# Fitting a minibinder to a bacterial DUF1845 protein

An arginine stands out on this bacterial DUF1845 domain-containing protein, on a helix where a run of basic side chains gives way to a more hydrophobic surface. A 65-residue minibinder lies across both regions. All structures and outcomes here are computed rather than measured, and every judgment of binding comes from a predicted score for the interface.

Target sequence: MKDTKKYDAQIIVNDIYLIVLWDKDYFNKGINDPRVSGKRVAEGLFSIEAFASNKREEHKLSSALARKLRPEISKRISETENQLRVSLEALTKELNDPIVKAVNVSLEKSEQYPVTIEKGKGTPLVNSFIRLFVILNEITKALKELHFKGVVERSEYKKREKIYAKPLRRLMNDLNLIIKNYHKHRKS

Starting binder: MSSSRKGDTFEQATSRLLAKRSRLYELVSEVAAATGEDEEDLDDRYFIADEEQLEEGIAELESRL

This is the structural model for those sequences.
């Protein structure tokens, strides 16, 4: 009834691994963790897009550099998306094995953790990046179903979760370095 | 440190940083193979965003080969 939306995008992830990947401080444990978070990368992507569209003369170099970076960033996000979709497709085929399908499990509603992009910050690059978390969440749900059906035991499910997340983790590191390097050079 | 840092320096600096990331990825695989450690655990441990920590991680992994 009332317009209470304070975000441009919100997805729900259903696994602790994913919310920690997005926000290391979600459970207040990542104080000394050097790993980059998805939230930090999304903030950097927004910053790149804000500079790319800035038309003020005093920001001409920063804007030109950001416009140079957008297609490279977009390509890397797209390549990662393709890799995640291949993994999801493979897991979907595992779930469609007739013997696996024959085991009917009642999948209860999983834990729900929000991944939120604030209003005004949902740019094309940010939204395409957050979509990777949507796909990875579907991957972890498929793995969890295989576990509940007895196909994979818990340690294997957790190991495969890390394997399938590797393209996104590596993308996050690469983007963070690109973004940090951009800010170093725009300020020189 | 000044004039060589213009447009060429930006693209080349970015390429050098990403080449260091690629080297780290290779080292993770090599160390996992050499030590029998789980590659995904190593990848997660050396999931490093900071350039200084990246160079330290590369040196540490190289020392284990």
């Amino acid at each position: 009834m009332k317009d209470t939306k304070k975000y441009d995008a919100q997805i729900i992830v259903n696994d602790i691994y994913l919310i920690v990947l997005w926000d290391k401080d979600y459970f207040n444990k990542g104080i000394n963790d050097p790993r980059v978070s998805g939230k930090r990368v999304a903030e950097g992507l927004f910053s790149i897009e804000a500079f790319a569209s800035n038309k003020r003369e005093e920001h001409k170099l920063s804007s030109a550099l950001a416009r140079k970076l957008r297609p490279e960033i977009s390509k890397r996000i797209s390549e990662t998306e393709n890799q995640l979709r291949v993994s999801l497709e493979a897991l979907t085929k595992e779930l469609n094995d007739p013997i696996v399908k024959a085991v009917n499990v009642s999948l209860e509603k999983s834990e729900q953790y929000p991944v939120t992009i604030e209003k005004g910050k949902g740019t094309p690059l940010v939204n395409s990046f957050i979509r990777l978390f949507v796909i990875l969440n579907e991957i972890t749900k498929a793995l969890k179903e295989l576990h509940f059906k007895g196909v994979v035991e818990r340690s294997e499910y957790k190991k495969r979760e890390k394997i399938y997340a590797k393209p996104l983790r590596r993308l996050m590191n690469d983007l963070n370095l690109i973004i940090k390097n951009y800010h170093k050079h725009r300020k020189s | 440190m000044s004039s060589s840092r213009k447009g060429d320096t930006f693209e080349q600096a970015t390429s050098r940083l990403l080449a260091k990331r690629s080297r780290l990825y290779e080292l993770v695989s090599e160390v996992a193979a050499a030590t029998g450690e789980d590659e995904e655990d190593l990848d997660d441990r050396y999931f490093i965003a900071d350039e200084e920590q990246l160079e330290e991680g590369i040196a540490e992994l190289e020392s284990r080969l």

That arginine is target Arg170, which meets binder Tyr25 and Asp43. On one side, the binder's first helix lays Phe10, Leu17 and Leu18 against the target. On the other, its second helix offers carboxylates to target Lys162, Lys166, Arg169 and Arg35.

## Round 1: p.Asp43Pro

With p.Asp43Pro in helix 2, the design ranks worse than the start, which remains the template. Binder Asp43 forms salt bridges with target Arg169 and Arg170, whereas the proline variant cannot be placed reliably. Proline removes the charge and probably disturbs the helix too.

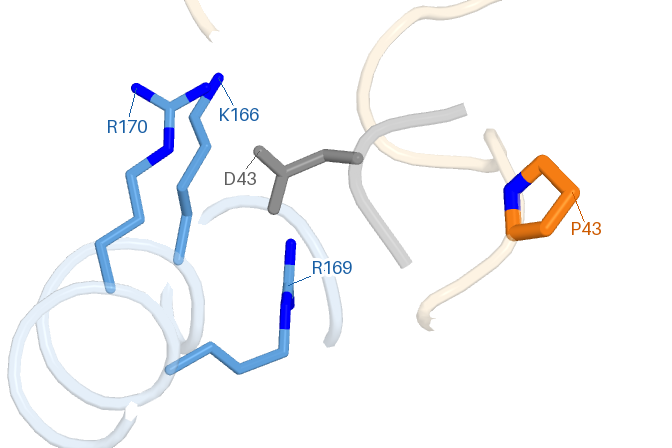
Swap p.Asp43Pro overlaid on the earlier pose, with the old side chain gray, the new one orange, and target Lys166, Arg169 and Arg170 blue. The close-ups each come from a single predicted structure, whose polar contacts are dashed; the text counts only contacts that most of the models share.

## Round 2: p.Phe47Ala

The loop swap p.Phe47Ala ranks far better and becomes the template. Phenylalanine rests against target Arg35, Val36 and Asn173, while alanine only grazes Asn173. Elsewhere, binder Leu17 reaches target Leu177, and binder Glu40 trades its salt bridge with Arg169 for a hydrogen bond to target Tyr17. The bulky ring may keep the rest of the binder from seating well.

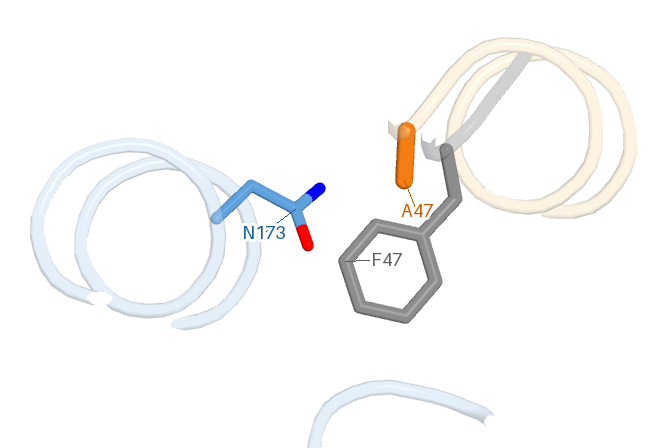
Swap p.Phe47Ala beside target Asn173, with the old binder overlaid on the new pose.

## Round 3: p.Leu17Gln

In helix 1, p.Leu17Gln ranks about level with the template and is not kept. Leucine touches target Leu177 and Asn181; glutamine keeps the former contact and hydrogen-bonds to the latter. The new bond may just repay the cost of taking an amide out of water.

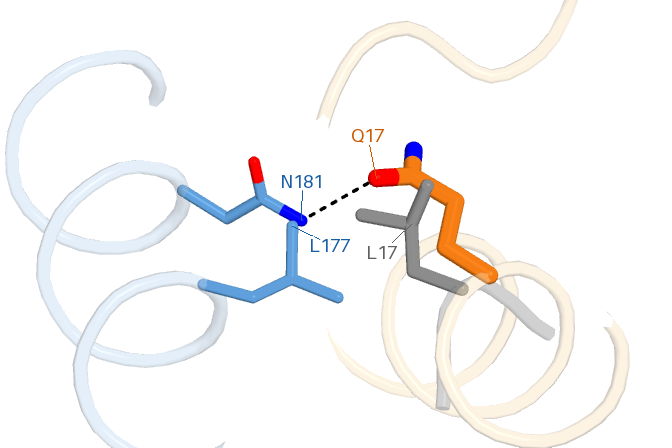
Swap p.Leu17Gln with target Leu177 and Asn181.

## Round 4: p.Leu17Gln and p.Glu39Ala

Combining p.Leu17Gln with p.Glu39Ala in helix 2 comes out far behind in the prediction, so the template stands. Binder Gln17 behaves as before, but Ala39 has no lasting contact where glutamate bridges target Lys166 and Arg170. Since the glutamine alone is neutral, the drop points to position 39, most likely to its lost charge.

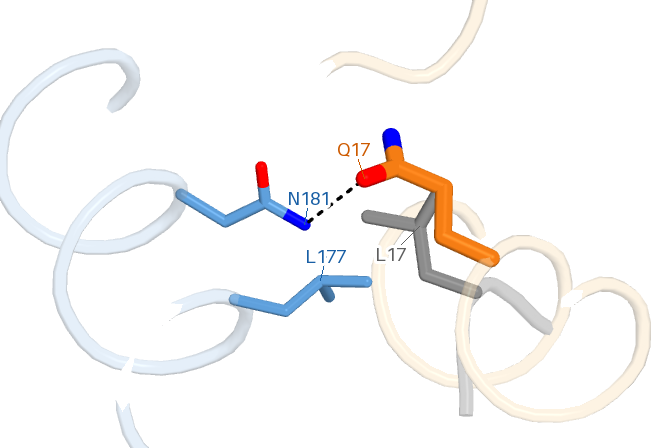
The p.Leu17Gln swap of this pair, with target Leu177 and Asn181.

## Round 5: p.Asp43Glu

The conservative p.Asp43Glu is predicted to destabilize the complex and is dropped. Aspartate pairs with both target Arg169 and Arg170, but glutamate holds only Arg170, and binder Tyr25 loses its hydrogen bond to that arginine's backbone. With charge unchanged, the extra methylene seems to misplace the carboxylate.

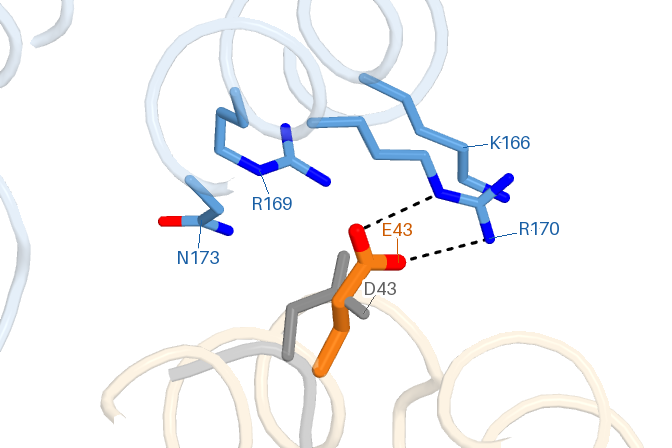
Swap p.Asp43Glu among target Lys166, Arg169, Arg170 and Asn173.

## Round 6: p.Glu40Trp

Also in helix 2, p.Glu40Trp ranks lower, leaving the template unchanged. Tryptophan still lies against target Tyr17 and Arg169 but lacks glutamate's hydrogen bond to the tyrosine. Binder Asp43 also loses its salt bridge to Arg169, suggesting that the large, neutral ring unsettles this polar cluster.

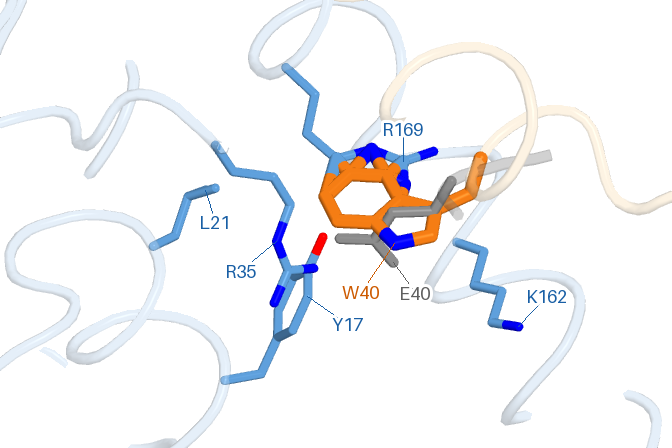
Swap p.Glu40Trp with target Tyr17, Leu21, Arg35, Lys162 and Arg169.

## Round 7: p.Leu17Val

The p.Leu17Val variant is inferior by the score and is set aside. Valine keeps leucine's contact with target Leu177 but falls short of Asn181, and binder Glu40 shifts from target Tyr17 toward Lys162 and Lys166. Shorter reach and the poorer helix propensity of a beta-branched residue are both plausible causes.

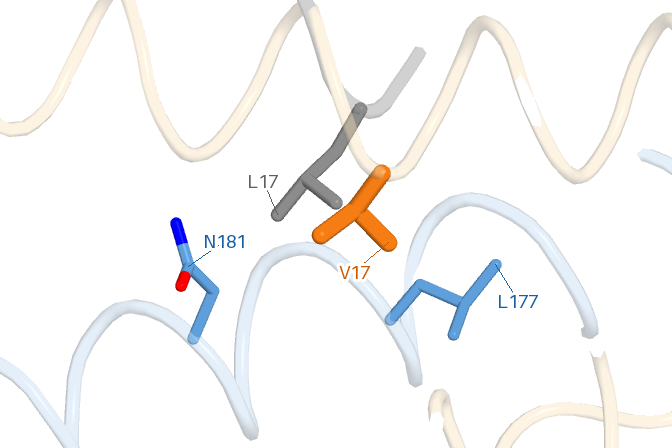
Swap p.Leu17Val with target Leu177 and Asn181.

## Round 8: p.Ser29Asp and p.Ile48Gln

Together, p.Ser29Asp in helix 1 and p.Ile48Gln in the loop rank higher, and both enter the template. Serine hardly reaches target Arg170, whereas aspartate forms salt bridges with it and Lys166. Isoleucine only brushes target Leu177, whereas glutamine hydrogen-bonds to Asn176 and Lys180, its backbone also engaging the lysine. Both changes suit their polar surroundings, and this round cannot divide the credit.

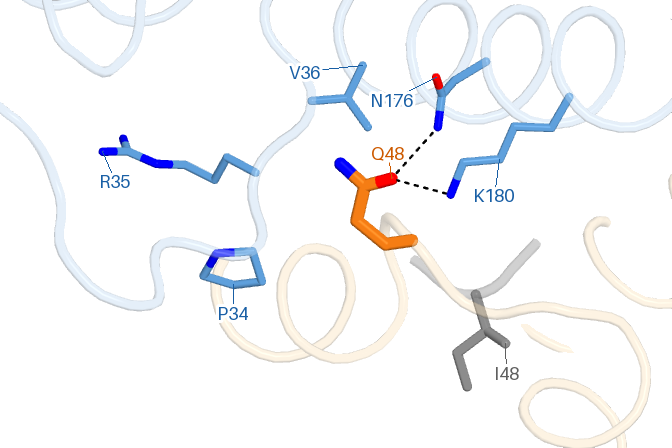
Swap p.Ile48Gln with target Pro34, Arg35, Val36, Asn176 and Lys180.

## Round 9: p.Asp29Tyr

Introducing p.Asp29Tyr leaves the ranking essentially unchanged, and the template keeps aspartate. Tyrosine gives up the salt bridges to target Lys166 and Arg170 without finding a stable partner, while binder Gln48 gains contact with target Val36. Those bridges therefore appear dispensable, perhaps because other binder acids already serve this patch.

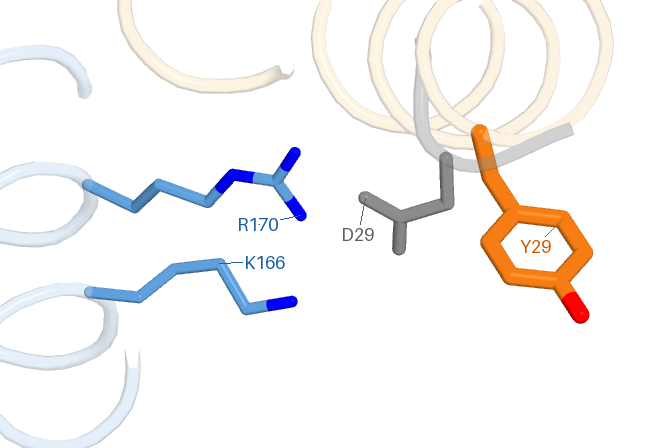
Swap p.Asp29Tyr with target Lys166 and Arg170.

## Round 10: p.Gln48Asn

Shortening the loop amide with p.Gln48Asn ranks about the same, so glutamine stays. Asparagine retains the hydrogen bond to target Asn176 and the backbone bond to Lys180, but its side chain exchanges Lys180 for the backbone of target Pro34. There seem to be enough polar partners here for either length.

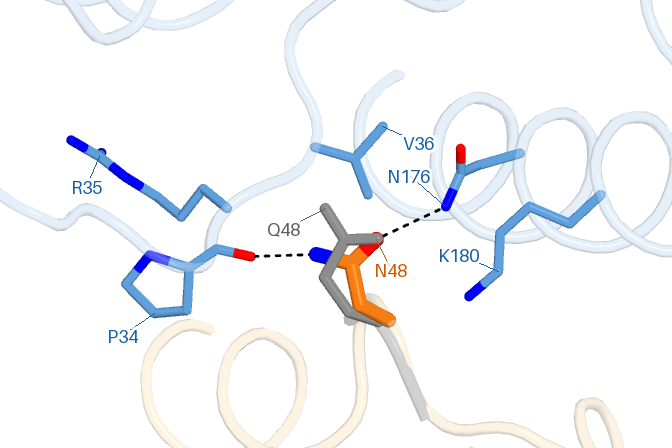
Swap p.Gln48Asn with target Pro34, Arg35, Val36, Asn176 and Lys180.

## Round 11: p.Arg21Met

In helix 1, p.Arg21Met comes out roughly even and is not carried forward. Arginine's salt bridge to target Asp174 gives way to methionine's contacts with Asn173 and Leu177. Packing by a long, flexible side chain apparently compensates for the ion pair.

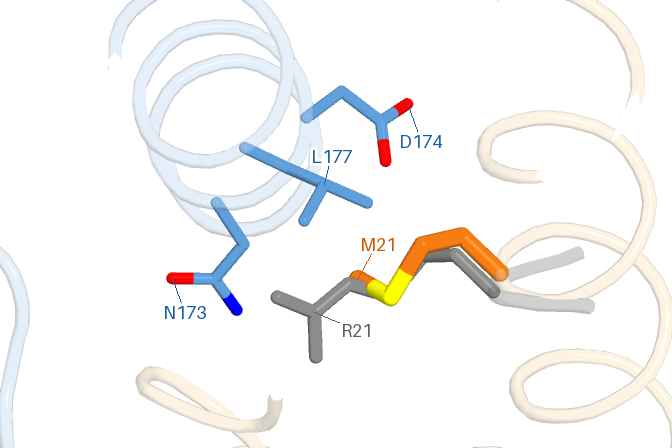
Swap p.Arg21Met with target Asn173, Asp174 and Leu177.

## Round 12: p.Asp29Pro and p.Glu39Asp

The pair p.Asp29Pro and p.Glu39Asp ranks worse, and neither is kept. Binder Pro29 loses aspartate's salt bridges and merely skims target Arg170. Binder Asp39 still pairs with target Lys166 but lacks glutamate's packing against it, and binder Gln48 loses its side-chain bonds to Asn176 and Lys180. Helix strain from proline, the shorter acid, or both could be responsible.

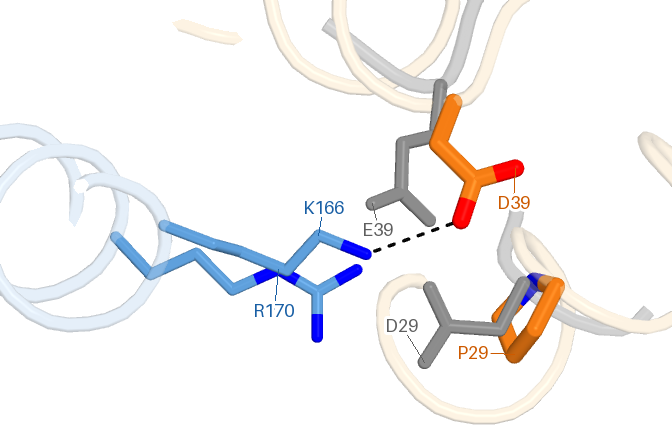
Swaps p.Glu39Asp and p.Asp29Pro with target Lys166 and Arg170.

## Round 13: p.Leu17Gln

On the current template, p.Leu17Gln comes out ahead in the prediction and is adopted. As in round 3, glutamine preserves leucine's contact with target Leu177 and hydrogen-bonds to Asn181. Binder Leu18 and Arg21 also settle against Leu177, although binder Gln48 loses some hydrogen bonding. The template now carries Asp29 and Gln48, so the benefit seems to depend on background; the local contacts do not explain the difference.

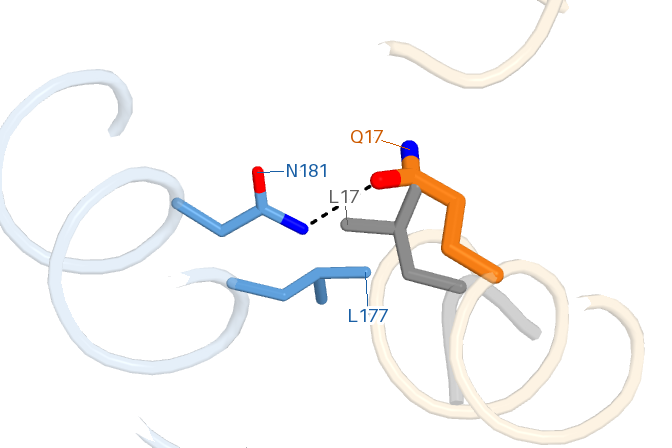
Swap p.Leu17Gln beside target Leu177 and Asn181.

## Round 14: p.Arg21Pro

The swap p.Arg21Pro is predicted to destabilize the complex greatly and is discarded. Proline still touches target Leu177 but loses the salt bridge to Asp174, and binder Phe10, Gln17 and Leu18 all shed contacts. Because methionine does without that bridge at no clear cost, distortion of helix 1 is the likelier cause.

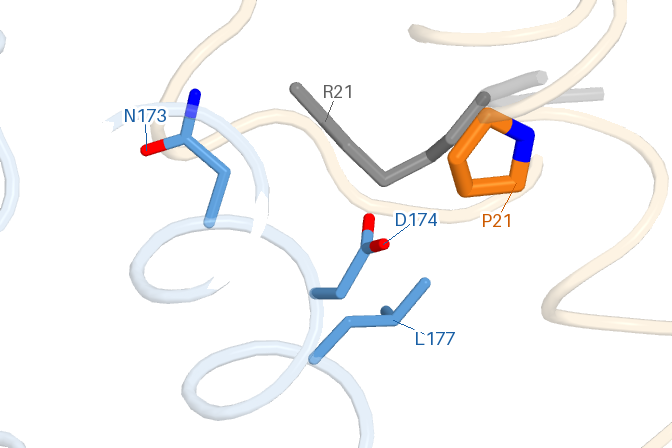
Swap p.Arg21Pro with target Asn173, Asp174 and Leu177.

## Round 15: p.Ala13Lys

With p.Ala13Lys in helix 1, the design ranks on a par with the template, which stays. Alanine and lysine alike make only glancing contact with target Asn181, so the added length and charge appear to go unused.

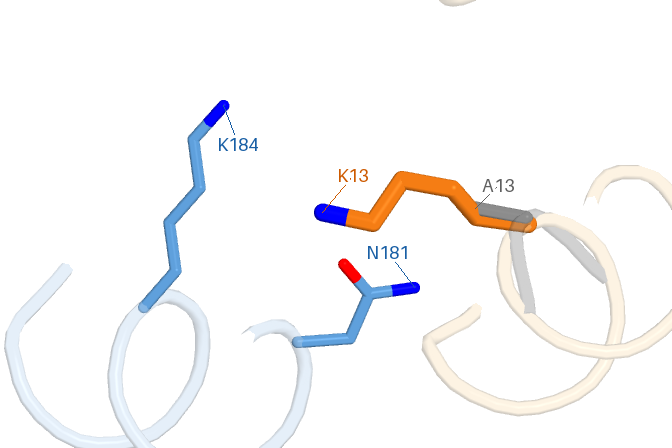
Swap p.Ala13Lys with target Asn181 and Lys184.

## Round 16: p.Gln12Glu

The neighbouring p.Gln12Glu makes no appreciable difference to the ranking and is not retained. Neither side chain holds a contact with the target, which probably explains why the added charge matters so little.

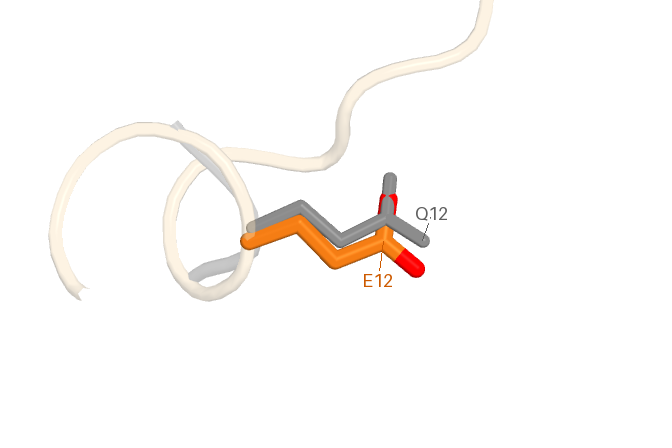
Swap p.Gln12Glu, with no target residue near enough to draw.

## The resulting design

The best design overall is the template from round 13, carrying p.Leu17Gln, p.Ser29Asp, p.Phe47Ala and p.Ile48Gln. It ranks far better than the start, and its interface is predicted with confidence.

Final binder: MSSSRKGDTFEQATSRQLAKRSRLYELVDEVAAATGEDEEDLDDRYAQADEEQLEEGIAELESRL

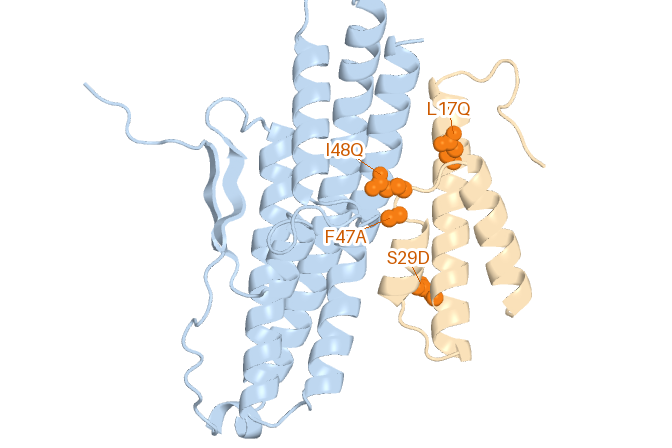
The whole final complex, with the target pale blue, the binder pale orange, and side chains that differ from the start as orange spheres.

## What this target wants from a binder

The predictions favor an unbroken first helix along the target's hydrophobic stretch. Binder Phe10 sits among target Leu65, Leu69, Tyr182 and His185, binder Leu18 covers Leu177 and Ile178, and binder Thr14 and Tyr25 add hydrogen bonds, though none of these positions is varied here. Binder position 17 does best reaching both target Leu177 and Asn181, with glutamine matching or beating leucine according to background. Position 21 accepts arginine or methionine.

Against the basic patch, the predictions favor well-placed acids on helix 2: binder Glu39 for target Lys166, Glu40 for target Tyr17 and Lys162, and Asp43 for target Arg169 and Arg170. Charge at binder position 29 looks optional. In the binder's loop, a small residue is preferred at 47, and either amide serves at 48. Positions 12 and 13 are indifferent to the swaps tried.

By the same predictions, a binder should avoid proline in its interface helices, valine at 17, an uncharged stub at 39, tryptophan at 40, a longer acid at 43 and a bulky ring at 47.